Editing a nanobody against a sigma 54 DNA-binding domain

The target is an RNA polymerase sigma factor 54 DNA-binding domain-containing protein from Bacillales: MNDQFSSALDASESSAASSTQVKSLLKDYVLNENKTKPLSDQKLADVIKKVHGISVSRRTIAKNREDLNIPSSSRRKEIGS

The starting nanobody, numbered sequentially along the chain: QVQLQESGGGLVQAGGSLRLSCKASGIDTENFMSTWYRQAPGKERELVALIMVGGLTQTVDSVKGRFTISRDNVQNTVYLEMNNLKPEDTAVYYCNAIDIHKLDTYWGQGTQVTVSS

The two are predicted to dock like this:
Amino acid sequence: MNDQFSSALDASESSAASSTQVKSLLKDYVLNENKTKPLSDQKLADVIKKVHGISVSRRTIAKNREDLNIPSSSRRKEIGS
Amino acid sequence: QVQLQESGGGLVQAGGSLRLSCKASGIDTENFMSTWYRQAPGKERELVALIMVGGLTQTVDSVKGRFTISRDNVQNTVYLEMNNLKPEDTAVYYCNAIDIHKLDTYWGQGTQVTVSS
Repeated sequence: MNDQFSSALDASESSAASSTQVKSLLKDYVLNENKTKPLSDQKLADVIKKVHGISVSRRTIAKNREDLNIPSSSRRKEIGS
Repeated sequence: QVQLQESGGGLVQAGGSLRLSCKASGIDTENFMSTWYRQAPGKERELVALIMVGGLTQTVDSVKGRFTISRDNVQNTVYLEMNNLKPEDTAVYYCNAIDIHKLDTYWGQGTQVTVSS
């Protein structure tokens, strides 16, 4: 009953960006990342703020990433390189 | 030393087309995310388009269908093809290259685009 409350608070603090907008950006960045150096949730938040001017927390990134069934960066990293 | 040099700006009538170029030296643009921003007088700089290392492109809604970003790795140059130009597209256009992991950024000096009615 507590994780959804925190996520709603994080979403309300973003620069009016919708969950749909953040999910679209996440898909694009993850799809086009270097698979041996995947982007962490904090790095994704930093890039989205720097490039798009959208302030989202790391927790908001993680929530939206999980909604899209995208694994964490450690789970996305390709092994053997 | 990293340099980005924009060219291709100028005066054009509404409905016309321009292609902006951003020639890079000191980096290989294929290893960077490249962006175009613009700034009209008295307004904040705004994102226009980007191209990711993997080649995926994005454009903002106000220019979607009219502007296309592309990269030529042989020429080490990023382009912004602008079609169906409108007076509200009048701005200084800046190219930018971003190392997405370090978040180090490099800026060009800008090129003026003026669209007359």

Every structure and outcome here is a model's prediction, not an experimental measurement.

With the starting design as the reference, the first mutant carries Met33→Tyr, Leu50→Trp, Ile100→Tyr and Leu103→Asn. Met33 packs against target Tyr29 and Val51, Leu50 grazes that patch, Ile100 sits against target Tyr29, Leu39 and Val47, and Leu103 against target Asp46, Val47 and Lys50. The mutant is predicted to bind worse. Despite new hydrogen bonds, Tyr100 loses target Tyr29 and Val47, and Tyr33 loses target Val51, so the rings may fit this hydrophobic surface poorly.

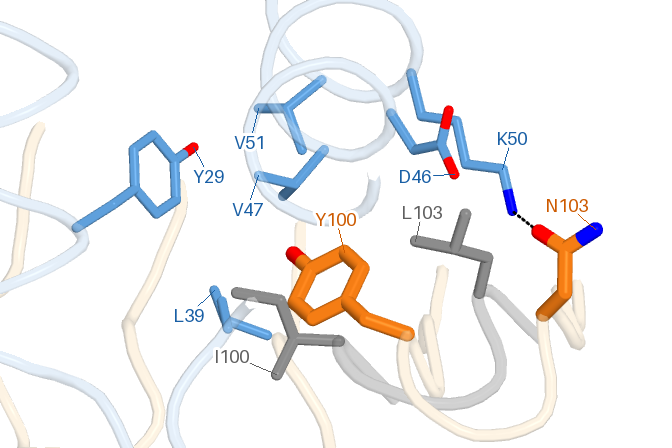
Ile100→Tyr and Leu103→Asn near target Tyr29, Leu39, Val47 and Lys50, with old side chains gray, new ones orange and target residues blue. In every panel, a dashed line is a polar contact in that particular model; the description keeps to bonds found in a majority of the models.

Met33→Asn, Leu50→Arg and Ile100→Val change three binder residues around target Tyr29. This is predicted to be a far worse binder, with no reliable placement on the target. Putting polar groups against a greasy patch is a plausible cause.

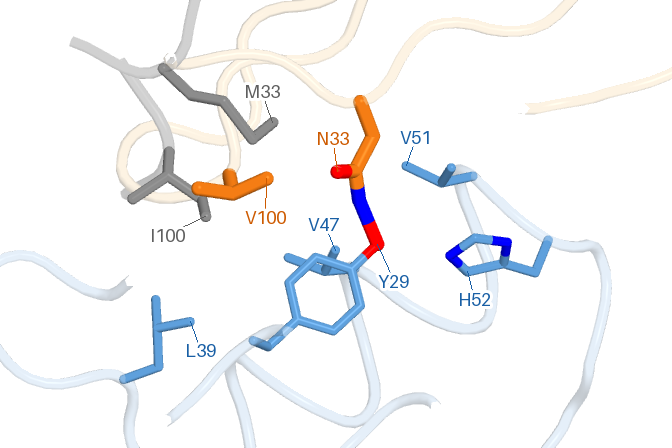
Ile100→Val and Met33→Asn near target Tyr29, Val47 and Val51.

Gly54→Tyr, Leu56→Gly, Ile98→Pro and Ile100→His come next. Leu56 rests on target Asp28 and Asn32, while Gly54 and Ile98 brush target Asn32 and Val51, respectively. Together the edits severely impair predicted binding, and the docking becomes uncertain. Proline may distort CDR3, and histidine is polar for position 100.

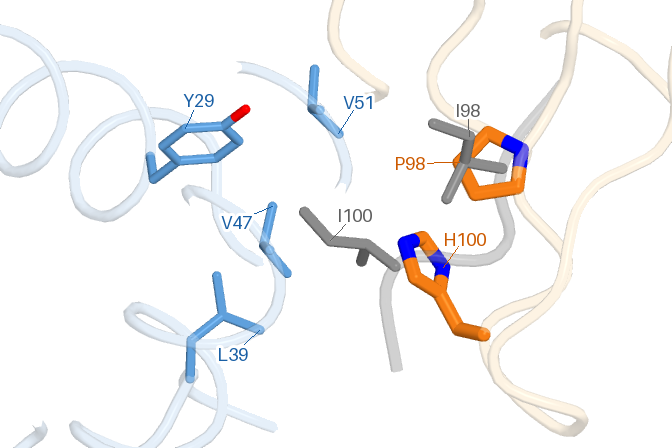
Ile100→His and Ile98→Pro, overlaid on the earlier pose, near target Tyr29, Leu39, Val47 and Val51.

Met33→Leu, Gly54→Trp and Ile100→Met swap two packing residues and enlarge the glycine beside target Asn32. This one is dropped for weaker predicted binding. Met100 keeps its neighbours and Trp54 reaches target Lys35, but Leu33 misses target Val51 and Leu103 leaves target Val47 and Lys50. The lost packing may outweigh the gains.

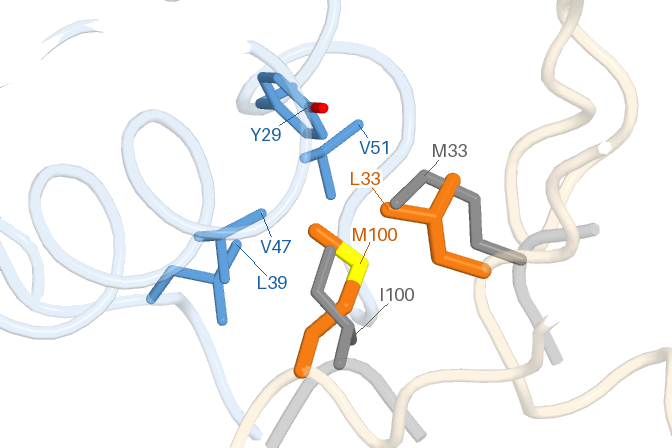
Ile100→Met and Met33→Leu near target Tyr29, Leu39, Val47 and Val51.

Consider Met52→His, Ile98→Leu, Ile100→Leu and Thr105→Glu, where Met52 lies on target Asp28, Tyr29 and Asn32, and Thr105 on target Lys50. Given these edits, the binder is predicted to bind better, and it becomes the reference. His52 and Leu100 keep the old contacts, and Gly54 gains a backbone-to-backbone hydrogen bond with target Asn32, though some framework contacts to target Val51 go. Leu98 packs on target Lys50 while Glu105 forms a salt bridge with it. Engaging both the lysine's hydrocarbon stem and its charged tip plausibly helps, but no edit is isolated.

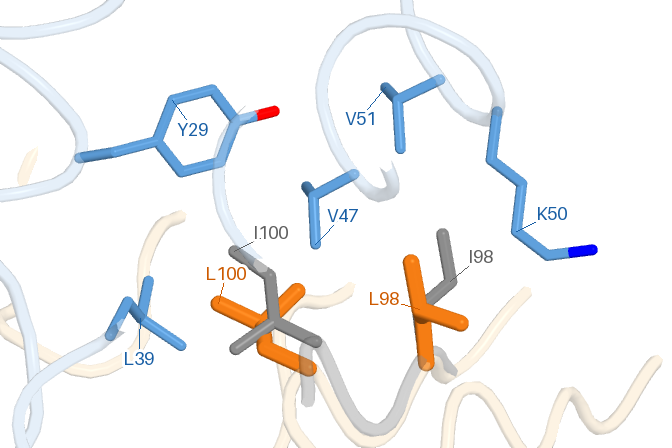
Ile100→Leu and Ile98→Leu, with the old binder overlaid on the new pose, near target Tyr29, Val47 and Lys50.

Gly54→Asn, Leu98→Ile and Leu100→Tyr alter the residues meeting target Asn32, Lys50 and the Tyr29 patch. In the model this is a badly compromised binder, with no settled pose. Tyrosine may again be too bulky at 100.

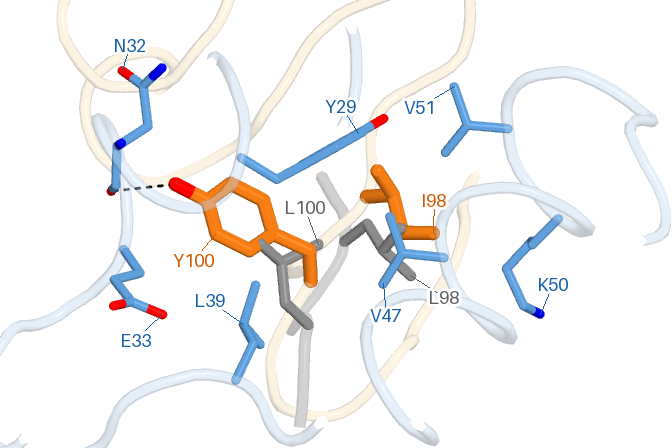
Leu100→Tyr and Leu98→Ile near target Tyr29, Leu39, Val47 and Lys50.

Val53→Thr, Gly54→Arg and Leu56→Ile all lie in CDR2, where Val53 skims target Asn32 and the other two hydrogen-bond to it through their backbones. The computed verdict is a worse binder. Thr53 adds a hydrogen bond, but both earlier ones vanish, and Ile56 trades target Asp28 for Leu31. Arg54 also sits near target Lys35, whose like charge may repel it.

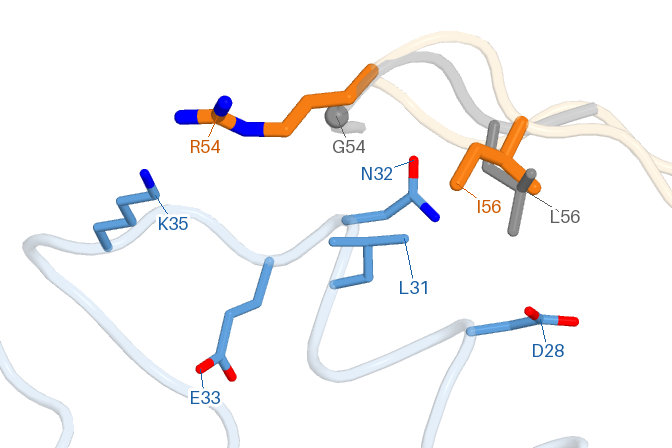
Leu56→Ile and Gly54→Arg near target Asp28, Leu31, Asn32 and Lys35.

Leu50→Asn, Val53→Phe, Leu56→Phe and Leu98→Gly replace two residues with only glancing contacts, plus the leucines on target Asn32 and Lys50. They sharply reduce predicted binding and leave no trustworthy pose. The rings could crowd CDR2, while glycine offers the lysine nothing to lean on.

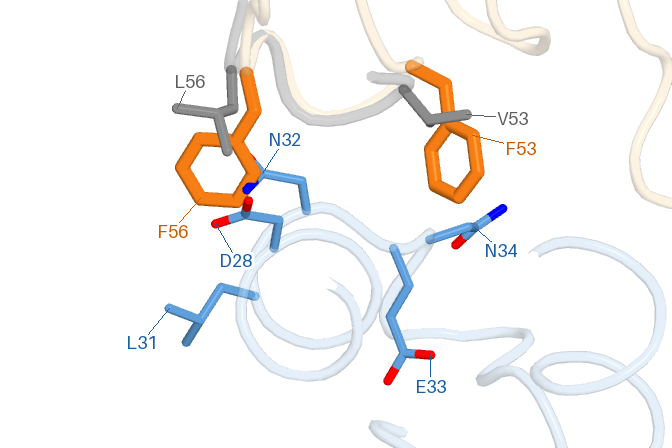
Leu56→Phe and Val53→Phe, overlaid on the earlier pose, near target Asp28, Asn32 and Asn34.

The next mutant has Val53→Ile, Gly55→Thr, Leu103→Tyr and Glu105→Leu. Val53 and Gly55 hardly reach target Asn32, Leu103 rests on target Asp46, and Glu105 pairs with target Lys50. It is dropped, with far weaker predicted binding and no clear docking. Leucine cannot make the salt bridge, which may be part of the cost.

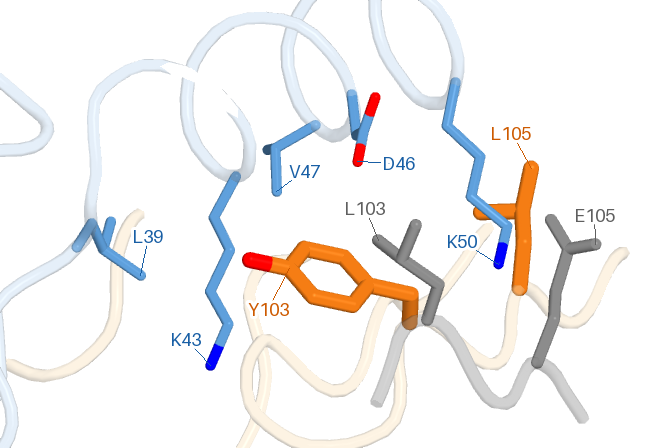
Leu103→Tyr and Glu105→Leu near target Lys43, Asp46 and Lys50.

Met33→Ile, His52→Asp, Gly54→Ser and Leu103→Phe change contacts with target Val51, Asp28, Asn32 and Asp46, respectively. With these, the binder is expected to bind much worse, and the model cannot place it with confidence. Asp52 would put a negative charge beside target Asp28, one possible reason.

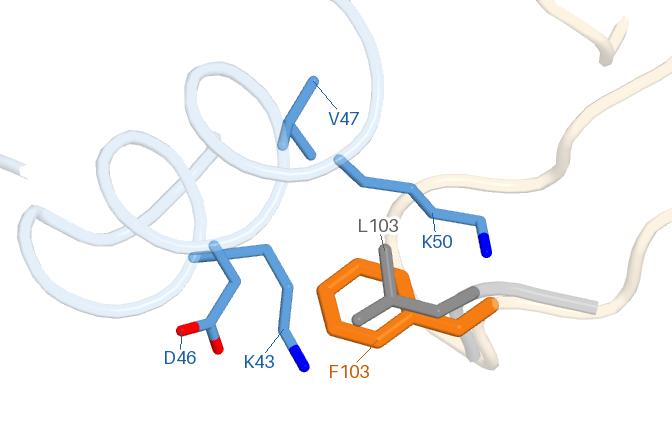
Leu103→Phe, overlaid on the earlier pose, near target Lys43, Asp46 and Val47.

In Gln58→His, Thr59→Gln, Leu98→Asp and Leu103→His, the outgoing Gln58 hydrogen-bonds to target Asp28, Thr59 has no lasting contact, and the leucines touch target Lys50 and Asp46. The mutant behaves as a far weaker binder in the prediction, without a dependable pose. Giving up that bond and two hydrophobic side chains may be too much.

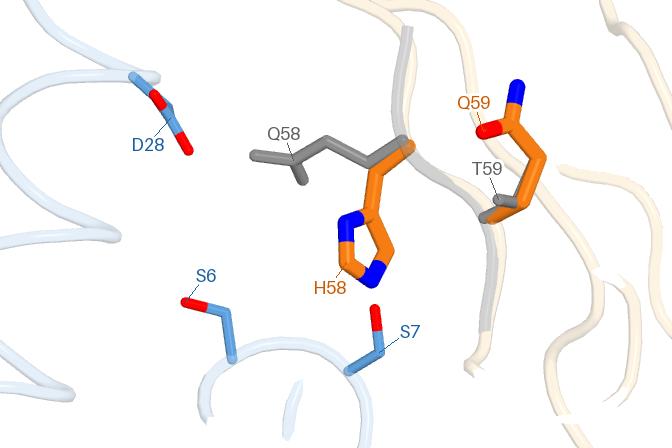
Gln58→His and Thr59→Gln, overlaid on the earlier pose, near target Ser6, Ser7 and Asp28.

His52→Tyr, Gly55→Leu, Thr59→Val and Leu100→Ile change two residues packed against target Tyr29 and two that make little or no contact. This is modelled as a much worse binder. Yet all four positions keep their contacts, and binder Tyr37 regains a hydrogen bond to the backbone of target Val51. The contacts do not explain the drop.

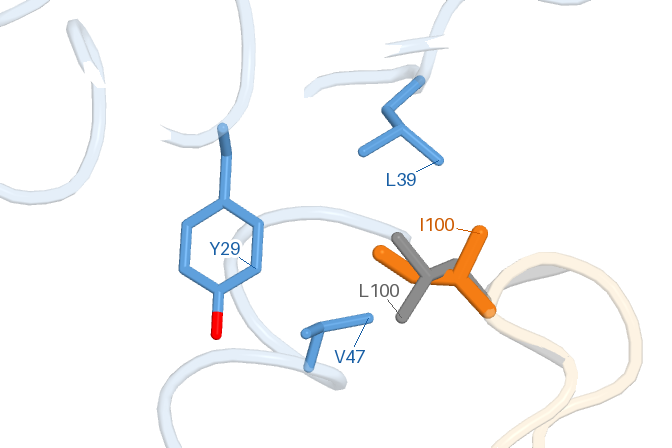
Leu100→Ile near target Tyr29, Leu39 and Val47.

Leu56→Ile, Leu98→Met, Leu103→Gly and Glu105→Gln replace residues on target Asp28, Asn32, Asp46 and Lys50. They greatly weaken predicted binding. Met98 still packs against target Lys50, but neutral Gln105 loses the salt bridge, Gly103 leaves target Asp46, and Ile56 loses its backbone bond to target Asn32. Both loops seem to loosen their grip.

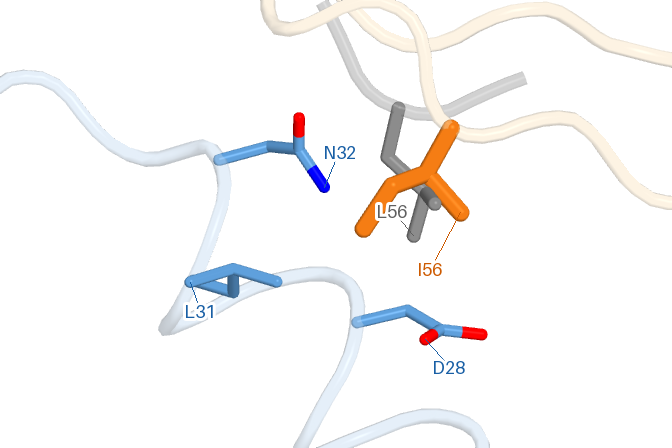
Leu56→Ile near target Asp28, Leu31 and Asn32.

Next are Glu30→Arg, Met33→Leu and Leu56→Gly. Glu30 makes no stable contact, Met33 touches target Tyr29 and Val51, and Leu56 packs on target Asp28 and Asn32. This is a keeper, predicted to bind better, and the new reference. Leu33 holds both partners and Gly56 retains the backbone bond to target Asn32, suggesting that side chain is dispensable. Arg30 stays off the target, so the contacts give no clear reason for the gain. Leu33 and Gly56 each appeared in a losing mutant, so context evidently matters.

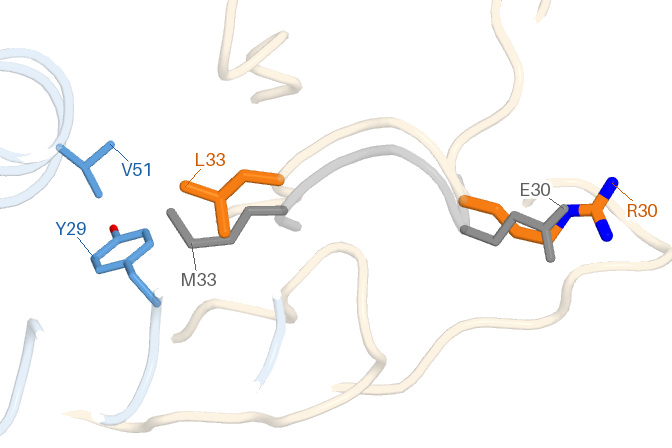
Met33→Leu and Glu30→Arg, with target Tyr29 and Val51.

Leu50→Arg, Gly56→His, Leu100→Glu and Leu103→Ile alter residues by target Val51, Asn32, Leu39 and Asp46, respectively. Given these, the binder is expected to bind far worse, and no convincing pose emerges. Burying charges at 50 and 100 against hydrophobic surface is probably costly.

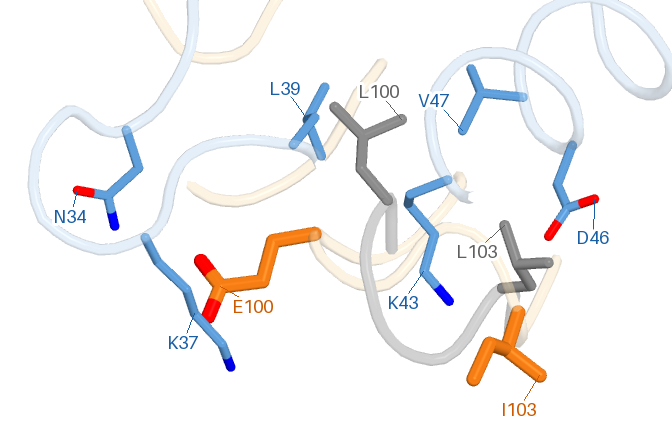
Leu103→Ile and Leu100→Glu, overlaid on the earlier pose, near target Leu39, Asp46 and Val47.

Leu33→Val, Gly54→Ser, Gly56→Ala and Leu98→Phe replace the leucines on target Val51 and Lys50 and both glycines bonded to target Asn32. The modelled result is a severely compromised binder whose position is uncertain. Valine may fall short of its partners, and a side chain at 54 may disturb the turn.

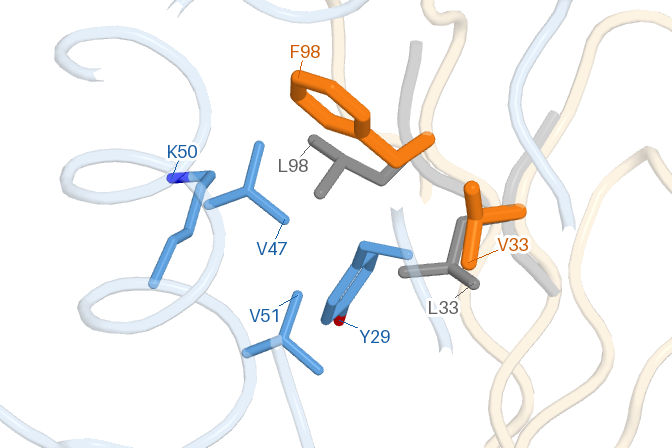
Leu98→Phe and Leu33→Val, overlaid on the earlier pose, near target Tyr29, Lys50 and Val51.

Leu33→Phe, His52→Tyr, Gly54→Lys and Leu98→Phe change residues facing target Tyr29, Asn32 and Lys50. The prediction is a far worse binder, with no firm docking. The larger rings may overcrowd the interface, and Lys54 could repel target Lys35.

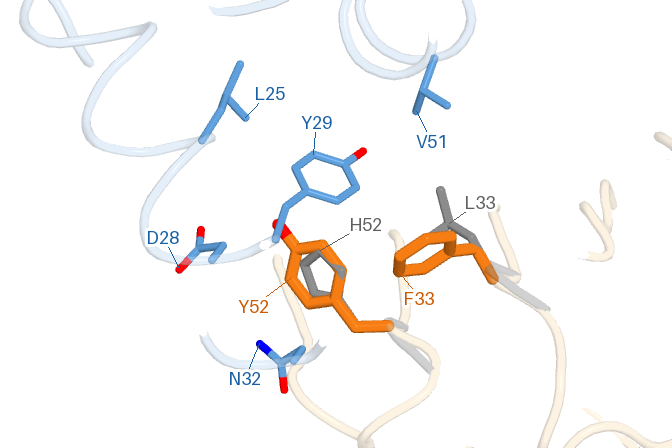
His52→Tyr and Leu33→Phe, overlaid on the earlier pose, near target Asp28, Tyr29, Asn32 and Val51.

Of the residues replaced in Thr29→Leu, Ser34→Thr, Val53→Leu and Asp104→Val, only Val53 even grazes the target, at Asn32. These edits improve predicted binding, and the mutant becomes the reference. The new side chains still make little or no contact, but binder Leu47 regains target Val51 and Leu100 regains target Tyr29. The effect may be indirect, through how the loops sit.

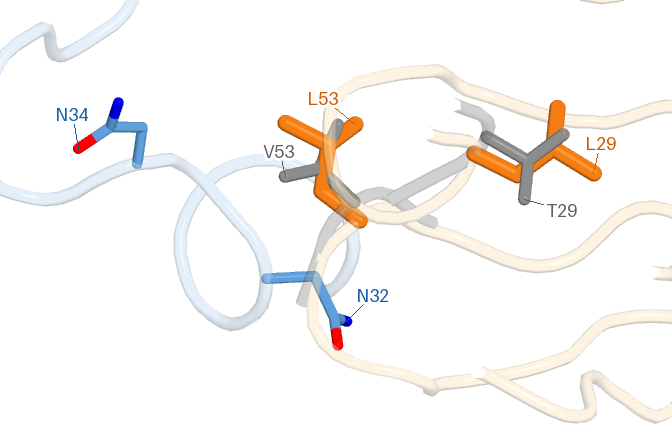
Val53→Leu and Thr29→Leu, with target Asn32 and Asn34.

His52→Tyr, Gly54→Leu and His101→Leu change the residue on target Asp28 and Tyr29, the glycine bonded to target Asn32, and a histidine that touches target Leu39 and hydrogen-bonds to the backbone of target Lys37. This mutant is dropped for weaker predicted binding. Tyr52 keeps its neighbours, but Leu54 and Leu101 lose those hydrogen bonds, although the backbone bond from 101 to target Lys43 survives. Packing alone apparently cannot replace them.

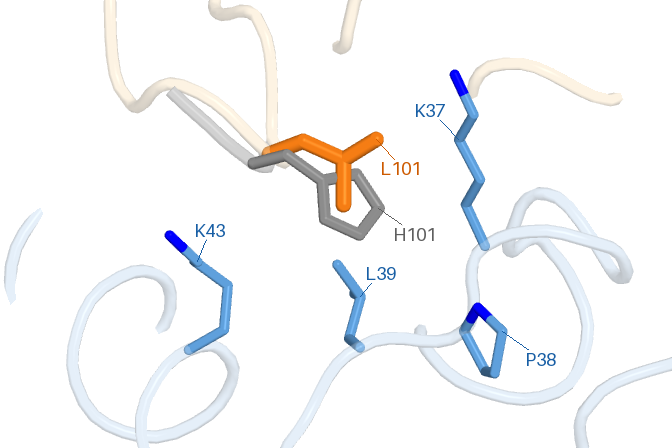
His101→Leu near target Lys37, Pro38, Leu39 and Lys43.

The best design, predicted to bind far better than the start, carries Thr29→Leu, Glu30→Arg, Met33→Leu, Ser34→Thr, Met52→His, Val53→Leu, Leu56→Gly, Ile98→Leu, Ile100→Leu, Asp104→Val and Thr105→Glu: QVQLQESGGGLVQAGGSLRLSCKASGIDLRNFLTTWYRQAPGKERELVALIHLGGGTQTVDSVKGRFTISRDNVQNTVYLEMNNLKPEDTAVYYCNALDLHKLVEYWGQGTQVTVSS

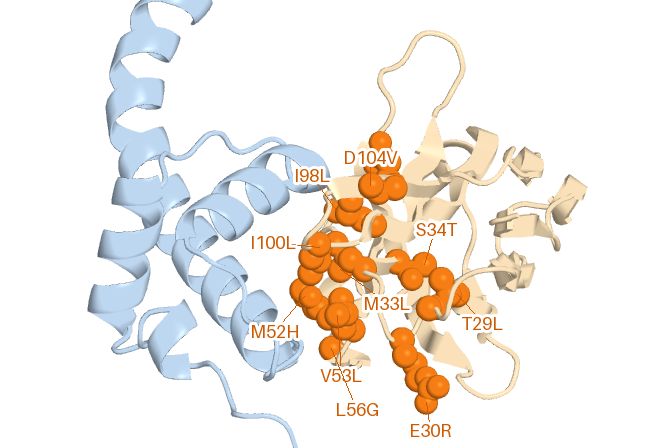
The whole final complex, with the target pale blue, the binder pale orange and side chains that differ from the start as orange spheres.

Since edits always come in groups, preferences at single positions remain inferences. The predictions favor leucines at binder positions 33, 47 and 100 over the hydrophobic patch of target Tyr29, Leu39, Val47 and Val51. They favor Leu98 and Glu105 around target Lys50, with Leu103 against target Lys43 and Asp46. Around target Asp28 and Asn32, they favor His52 for packing, Gln58 for its hydrogen bond, and glycines at 54 and 56 bonding through the backbone. His101 anchors the target loop at Lys37.

The predictions disfavor aromatic or polar replacements at 33 and 100, any tested side chain at 54, tyrosine or aspartate at 52, replacing Leu50 or Leu103, and removing the negative charge at 105.